# A minibinder at the cysteine loop of ferredoxin:thioredoxin reductase

A cysteine, flanked by a proline and a phenylalanine, sits in a loop at the centre of this binding site. It belongs to the target, ferredoxin:thioredoxin reductase from Campylobacterota, and the sequence used may be one domain of that protein.

Target sequence: MPQIDMSSDEFLAELEKTKKFTDKVCKQFGWVYNPNDDVNEGVLMGLARNKMLYGKRWCPCFMVIEDENGKHKSADDRICPCKPAIEKEIPEDGKCHCGIFCTPEYAASHDH

Starting binder sequence: SPRLLVKKLKFFLAYLKMFILRNGFTAKEAREVIEWNREDVIAAVREMAKSKKEAKKYIRKVEKAIRDFKRKLSKAMGENLN

Co-folded model of the target and the binder:
């Protein structure tokens, strides 16, 4: 499994860019972050890692698979915000499966 | 290659277990993510394999890795993921 130095300046810079990206996602869809900051940090780190390793912010829950030519075979619908989250999980459950994006109602009712 | 893919799957599953536990997945969410990855990896094995015999060999290895992962994750979550 490829390794990323998560203390490097390069990773920290991508982590900051990834946070700006998810801020825009929340604004565009009317979502808020999960009230549990540990969940949010874990997802942000996974997204940043995937961006650096594979060139796109694939959802950390999906294995990124490369074809014989080194091209990524993972479906575009798994790029954050993933299609299952947009079409089903957030509307039906109030949060995506990785947890970072919530409806405001879900976040308010689970704020501890 | 299919052999390398199965090796990478085992490393990814170790990561996925910790991610699932940290993020508090429901059993339903865990099952869905596991199945999505299983389907993706099996399809990739079929595409990369040099023969039907090779594909069958590594699909069995993928299925075993997934079963072992489900068993370990089920115990850690206190849920039945089958």
């Amino acid at each position: 499994m490829p390794q990323i130095d998560m203390s490097s300046d390069e990773f920290l810079a991508e982590l900051e860019k990834t946070k700006k990206f998810t801020d825009k996602v929340c604004k565009q869809f009317g979502w808020v972050y999960n009230p549990n900051d540990d969940v949010n940090e874990g997802v942000l780190m996974g997204l940043a890692r995937n961006k650096m390793l594979y060139g796109k912010r694939w959802c950390p829950c999906f294995m990124v698979i490369e074809d014989e030519n080194g091209k990524h075979k993972s479906a575009d619908d798994r790029i954050c915000p993933c299609k299952p989250a947009i079409e089903k999980e957030i509307p039906e459950d109030g949060k995506c499966h990785c947890g970072i994006f919530c409806t405001p109602e879900y976040a308010a009712s689970h704020d501890h | 290659s299919p052999r390398l893919l199965v090796k990478k799957l085992k490393f990814f599953l170790a990561y996925l277990k910790m991610f699932i536990l940290r993020n508090g997945f429901t059993a339903k969410e865990a099952r869905e993510v596991i199945e999505w990855n299983r389907e993706d990896v099996i399809a990739a094995v079929r595409e990369m394999a040099k023969s039907k015999k090779e594909a069958k060999k590594y699909i069995r290895k993928v299925e075993k890795a997934i079963r072992d992962f489900k068993r370990k994750l089920s115990k850690a979550m206190g849920e039945n993921l089958n």

All structures and binding changes here are computed predictions, and none has been checked by measurement.

The cysteine is target Cys61, and the 82-residue minibinder meets it with helix 1, helix 2 and the loop joining them. Each trial mutates the best binder so far, called the reference, and is compared with it. Mutations are carried forward only when a trial is said to produce a new reference.

## The rim of the interface

For the Lys28Ser variant, the predicted strength of binding persists. Neither lysine nor serine at this helix 2 position keeps in contact with the target, which probably explains why its length and charge can be given up.

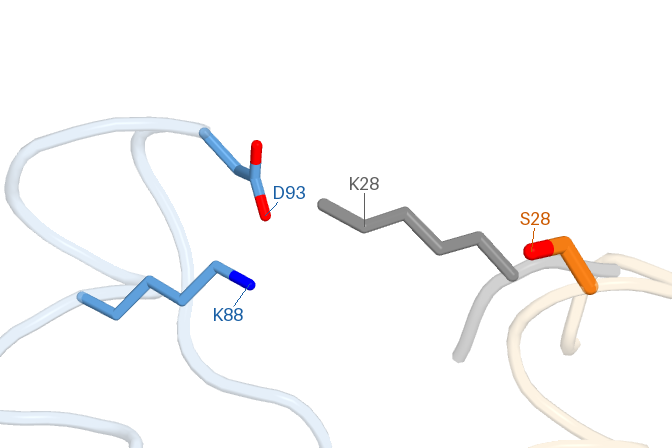
Lys28Ser is shown with the old side chain in gray, the new one in orange, and target Lys88 and Asp93 in blue. Here and below, any dashes link polar atoms that lie close in one sampled model; only those that persist from model to model count as bonds in the text.

Once Leu5Val and Lys8Arg are introduced in helix 1, the modelled binding is neither tighter nor weaker. Position 5 only grazes target Met63 and Ile65, with valine also brushing Glu66. Arg8 turns a faint contact with target Glu66 into a salt bridge, and binder Met48 now meets target Asp67 and Lys73. These added contacts bring no evident net gain.

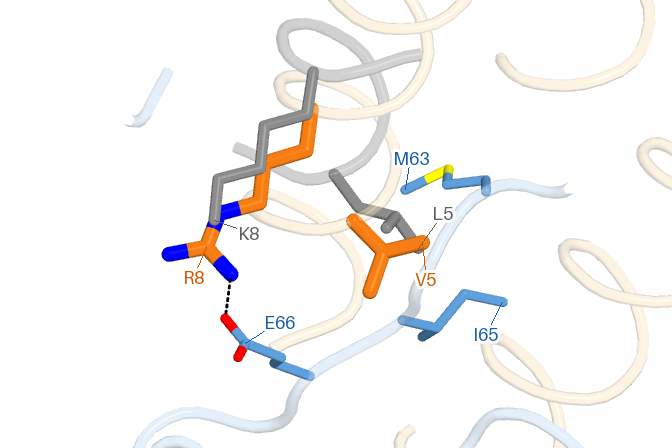
Lys8Arg and Leu5Val are shown with target Met63, Ile65 and Glu66.

Following Arg22Lys, the complex is predicted to be about equally stable. The helix 1 arginine rests against target Gly42, whereas lysine only skims Asp38, Glu41 and Gly42. Keeping a long, positive side chain near these acidic residues may be enough.

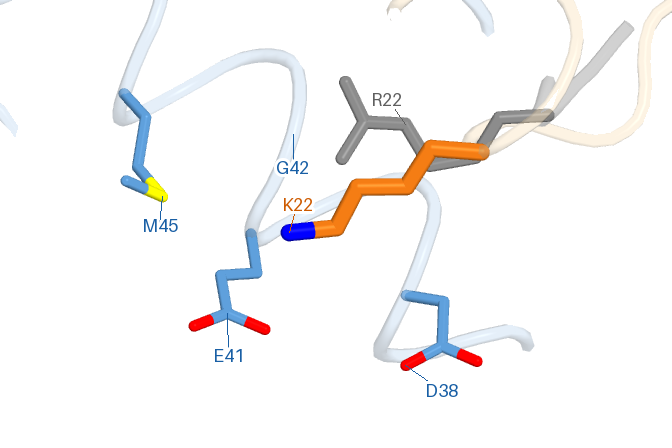
Arg22Lys is shown with target Asp38, Glu41, Gly42 and Met45.

## Around the central cysteine

Computed affinity following Phe11Glu and Leu16Met turns out essentially unchanged. Both helix 1 positions keep their partners: Glu11 lies against target Met1, and Met16 against Cys61. Methionine is a plausible hydrophobic substitute for leucine, and the carbon stem of glutamate may replace part of the ring's surface.

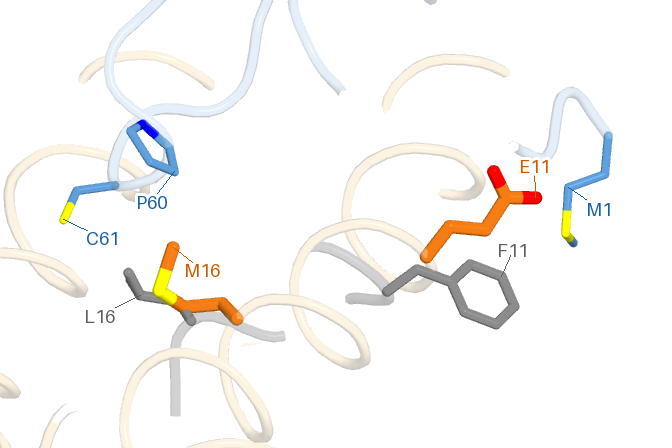
Phe11Glu and Leu16Met are shown with target Met1, Pro60 and Cys61.

For the variant with Phe12Gln and Ala44Gly, the predicted strength of binding shrinks sharply. Phe12 in helix 1 covers target Cys61, Phe62 and Met63; glutamine keeps the Met63 contact and hydrogen-bonds to the Phe62 backbone. In helix 2, glycine gives up alanine's contact with target Ile65. New contacts elsewhere do not compensate. Lost nonpolar surface and a more flexible helix are both plausible causes, and this trial cannot separate them.

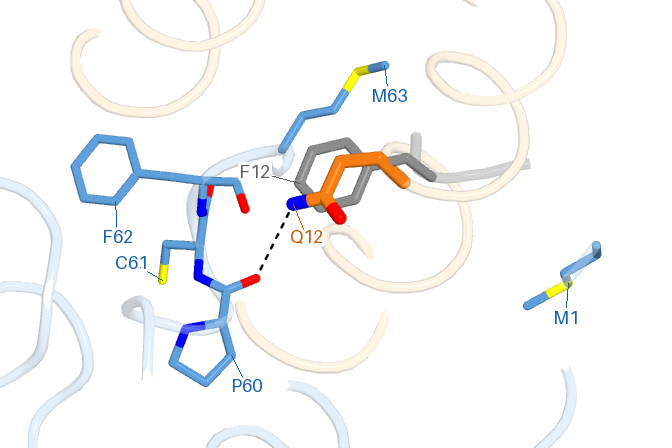
Phe12Gln is shown with target Pro60, Cys61, Phe62 and Met63.

Once Phe25Lys is introduced, the design is predicted to bind more tightly, and it becomes the new reference. In the binder's loop, phenylalanine leans on target Cys61, His97 and Cys98, while lysine instead hydrogen-bonds to the His97 backbone. Binder Tyr15 gains contact with target Arg49, and binder Arg22 gains a salt bridge to Asp38, although Leu16 and Asn23 loosen from target Cys61 and Val39, respectively. The benefit may come from the new hydrogen bond, a small resettling of helix 1, or both.

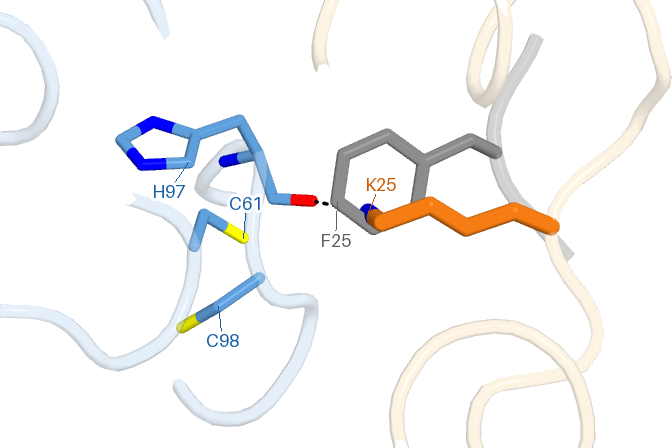
Phe25Lys is shown with target Cys61, His97 and Cys98.

## Helix 2 and the aromatic centre of helix 1

Following Trp36Met and Asn37Tyr, the modelled complex is far less stable. In the reference, Trp36 of helix 2 lies against target Phe62 and His97, while Asn37 hydrogen-bonds to the backbone of Cys61 and Met63. The variant cannot be placed reliably on the target, so its contacts are unknown. Removing a broad ring or enlarging a compact polar residue could each spoil the fit.

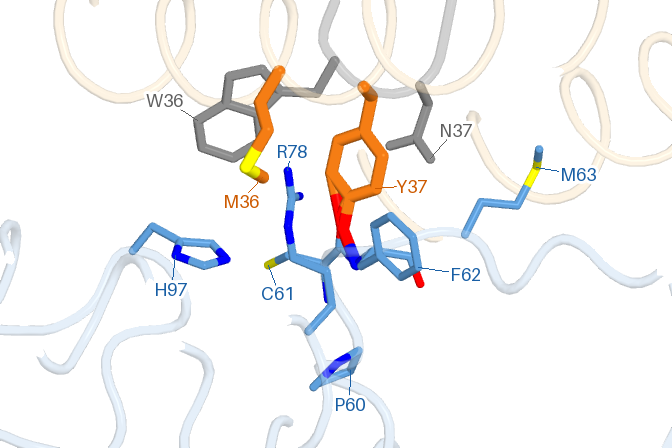
Asn37Tyr and Trp36Met are shown with target Cys61, Phe62, Met63 and His97.

Predicted affinity following Glu29Leu and Asp40Glu turns out much lower. In helix 2, Glu29 forms a salt bridge with target Lys95, as Asp40 does with Arg78. Leu29 instead touches target His97, and Glu40 merely brushes Ile65. Binder Arg22 and Asn23 also lose contacts with target Asp38 and Cys98. Neither mutation can be blamed alone, but note that conserving a charge need not conserve its salt bridge.

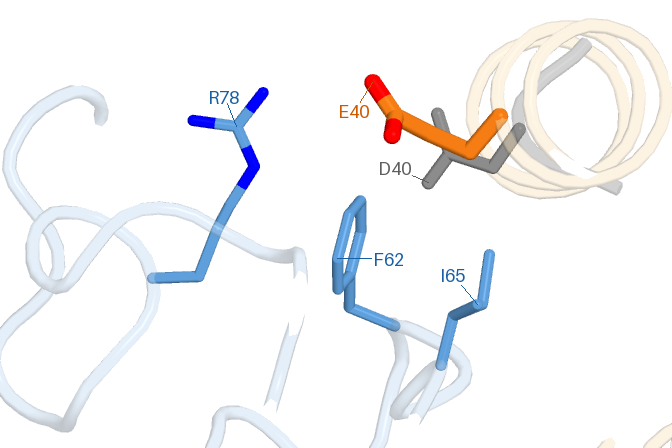
Asp40Glu is shown with target Phe62, Ile65 and Arg78.

For the Phe19Ile variant, the computed strength of binding falls steeply. This helix 1 ring spans Gly42 and Val43 in a target helix and Pro60 and Cys61 in the central loop. Isoleucine reaches only Pro60, and binder Arg22 and Asn23 again lose contacts with target Asp38 and Cys98. Hydrophobicity alone seems insufficient here: the site apparently needs the reach and flat shape of the ring.

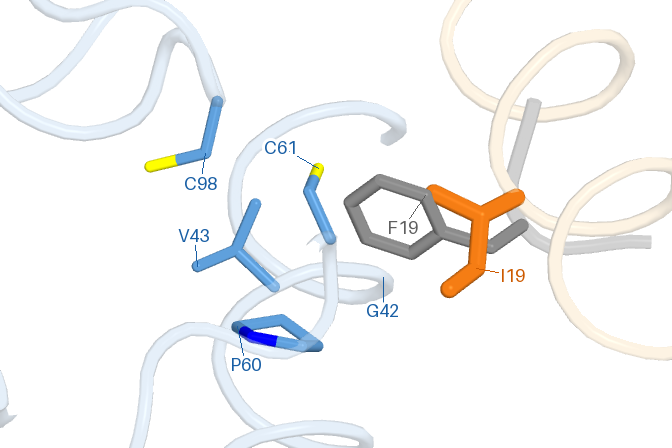
Phe19Ile is shown with target Gly42, Val43, Pro60, Cys61 and Cys98.

## Polar contacts with the target backbone

Once Lys25His and Asn37Ile are introduced, the design is expected to be a far weaker binder. In the loop, His25 preserves the hydrogen bond to the target His97 backbone and also rests against that residue. In helix 2, Ile37 has no polar side-chain atoms and only grazes target Cys61 and Met63. Binder Lys8, Phe19 and Arg22 lose contacts too. The missing Asn37 hydrogen bonds are a likely cause, though neither mutation is tested alone.

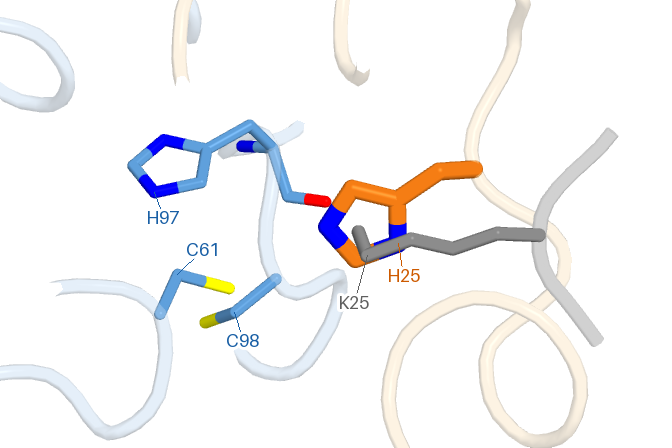
Lys25His is shown with target Cys61, His97 and Cys98.

Following Lys8Arg and Asn23Arg in helix 1, the predicted complex is much less stable. In this reference, Lys8 touches target Met1 and forms a salt bridge with Glu66; arginine moves to Met63 and the Val64 backbone. Position 23 exchanges its hydrogen bond to the target Cys98 backbone for contact with Val39 and Gly42, and other helix 1 contacts slip. Lys8Arg was tolerated earlier, so suspicion falls on Asn23Arg, but that earlier trial had a different background and partner mutation.

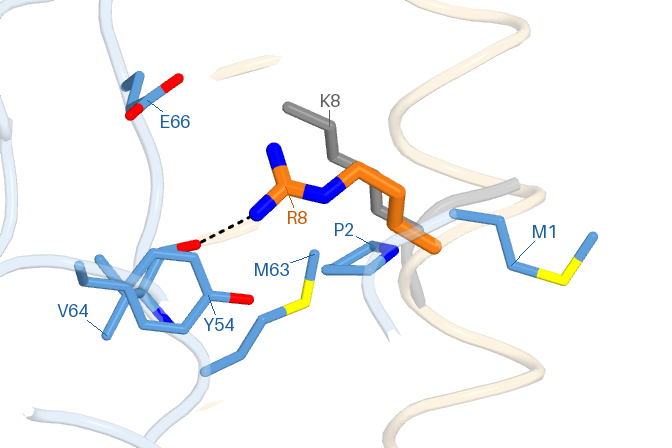
Lys8Arg is shown with target Met1, Met63, Val64 and Glu66.

Modelled affinity following Arg22Asn turns out lower. In the current reference, Arg22 lies along target Asp38, Glu41 and Gly42, forming salt bridges with the acids. Asparagine retains only the hydrogen bond to the Asp38 backbone. Together with the earlier tolerance of lysine, this suggests that length and positive charge suit this acidic patch.

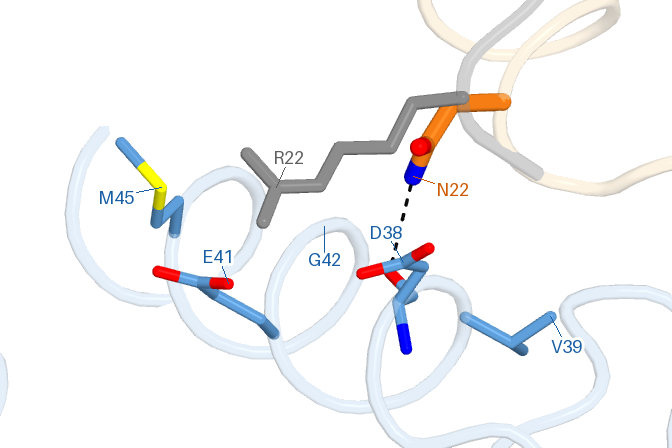
Arg22Asn is shown with target Asp38, Glu41 and Gly42.

## The flanks of the central loop

For the Lys8Asp variant, the predicted strength of binding holds about steady. Aspartate keeps the contact with target Met1 but loses the salt bridge to Glu66. That bridge apparently contributes little, perhaps because water competes well for charges at the edge of an interface.

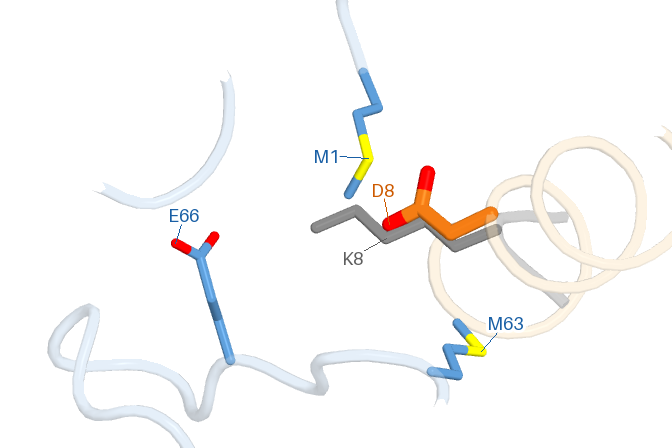
Lys8Asp is shown with target Met1, Met63 and Glu66.

Once Tyr15Gln is introduced, the design is computed to be a weaker binder. The helix 1 tyrosine lies across target Gly46, Arg49 and Pro60, whereas glutamine scarcely reaches Arg49. Glycine leaves the target's helix surface open, and a broad ring probably covers it better than a slender polar chain.

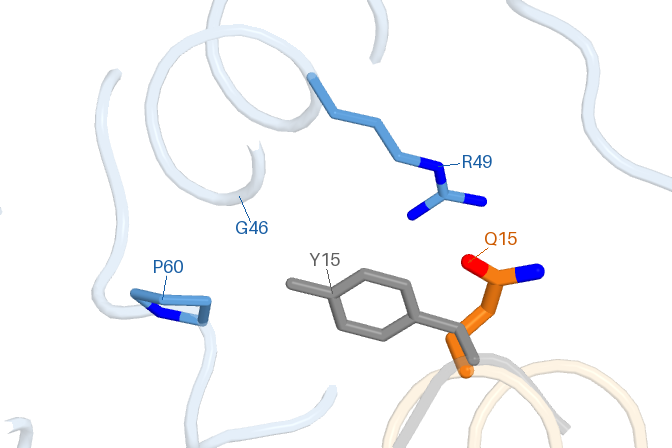
Tyr15Gln is shown with target Gly46, Arg49 and Pro60.

Following Val41Phe, the complex is predicted to be far less stable. Valine in helix 2 makes only light contact with target Met63 and Ile65, and phenylalanine presses against both. Binder Leu9 loses its contact with Met63, while binder Lys8 and Glu47 gain contacts with Met63 and Lys73. The contacts do not readily explain so large a loss, although crowding is possible.

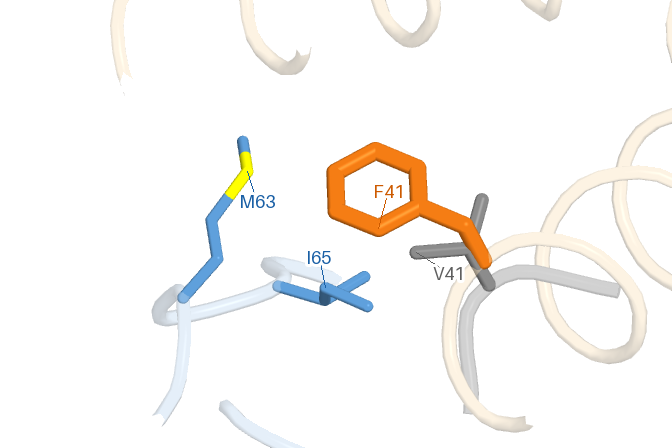
Val41Phe is shown with target Met63 and Ile65.

Expected affinity following Tyr15Glu turns out lower. Glutamate forms a salt bridge with target Arg49 but gives up the ring's coverage of Gly46, Arg49 and Pro60. Since glutamine also falls short, aromatic surface seems more valuable at this position than a complementary charge.

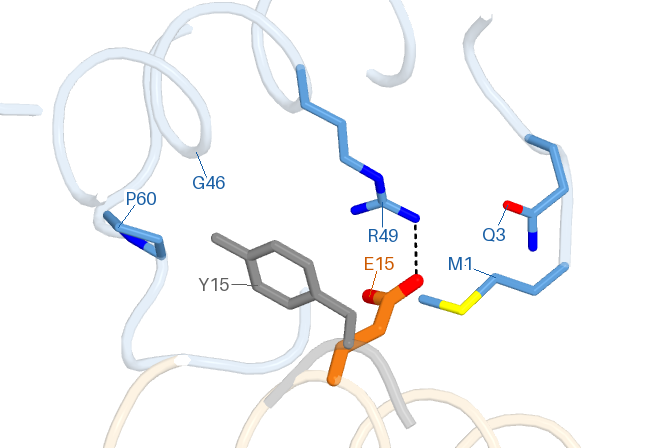
Tyr15Glu is shown with target Gly46, Arg49 and Pro60.

For the variant with Leu16Phe and Glu47Lys, the predicted strength of binding grows, and both mutations enter the new reference. Leu16 in helix 1 only skims target Pro60 and Cys61, whereas phenylalanine settles against Cys61. In helix 2, Lys47 loses glutamate's salt bridge to target Lys73 and finds no lasting partner. Binder Phe11 gains contact with target Pro2 and Leu53, and binder Asn37 with Phe62. Better filling beside the cysteine is a plausible explanation, but the gain belongs to the pair.

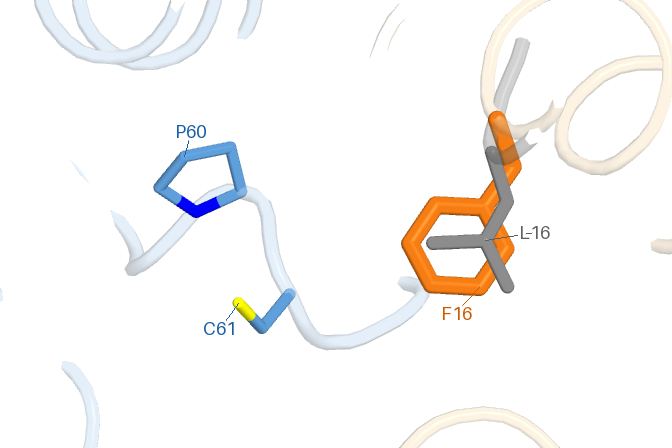
Leu16Phe is shown with target Pro60 and Cys61.

## The whole interface

The best design overall carries Leu16Phe, Phe25Lys and Glu47Lys. It is predicted to bind far better than the starting binder, and its interface is modelled with confidence.

Final binder sequence: SPRLLVKKLKFFLAYFKMFILRNGKTAKEAREVIEWNREDVIAAVRKMAKSKKEAKKYIRKVEKAIRDFKRKLSKAMGENLN

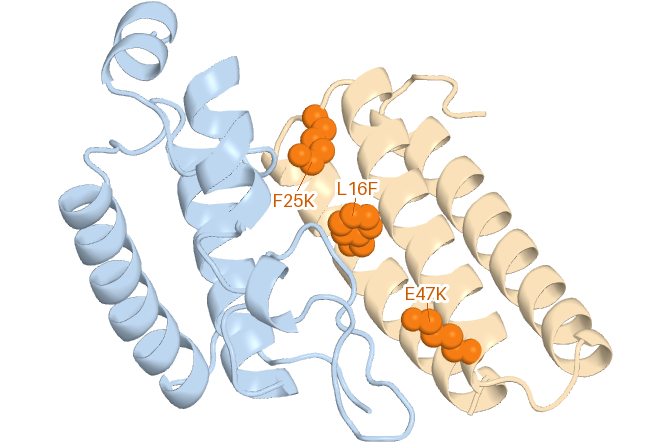
The final complex is shown with the target in pale blue, the binder in pale orange, and the side chains that differ from the start as orange spheres.

The predictions favor an aromatic face around the target loop from Pro60 to Met63. Single mutations support binder Phe19 most strongly, and Tyr15 as well. Phe12, Phe16 and Trp36 fit the same pattern, although their evidence comes from paired mutations.

Around that face, the predictions favor polar side chains that reach the target backbone: binder Lys25 to His97 and, less certainly, Asn23 to Cys98 and Asn37 to Cys61 and Met63. Binder position 22 suits a long, positive residue near target Asp38 and Glu41. Binder Glu29 and Asp40, tested only together, are best left facing target Lys95 and Arg78.

Binder positions 5, 8, 11 and 28 offer room for variation. The models argue against replacing the rings at 15 and 19 with smaller side chains, putting a bulky ring at 41, or trading hydrogen bonds to the target backbone for side-chain packing.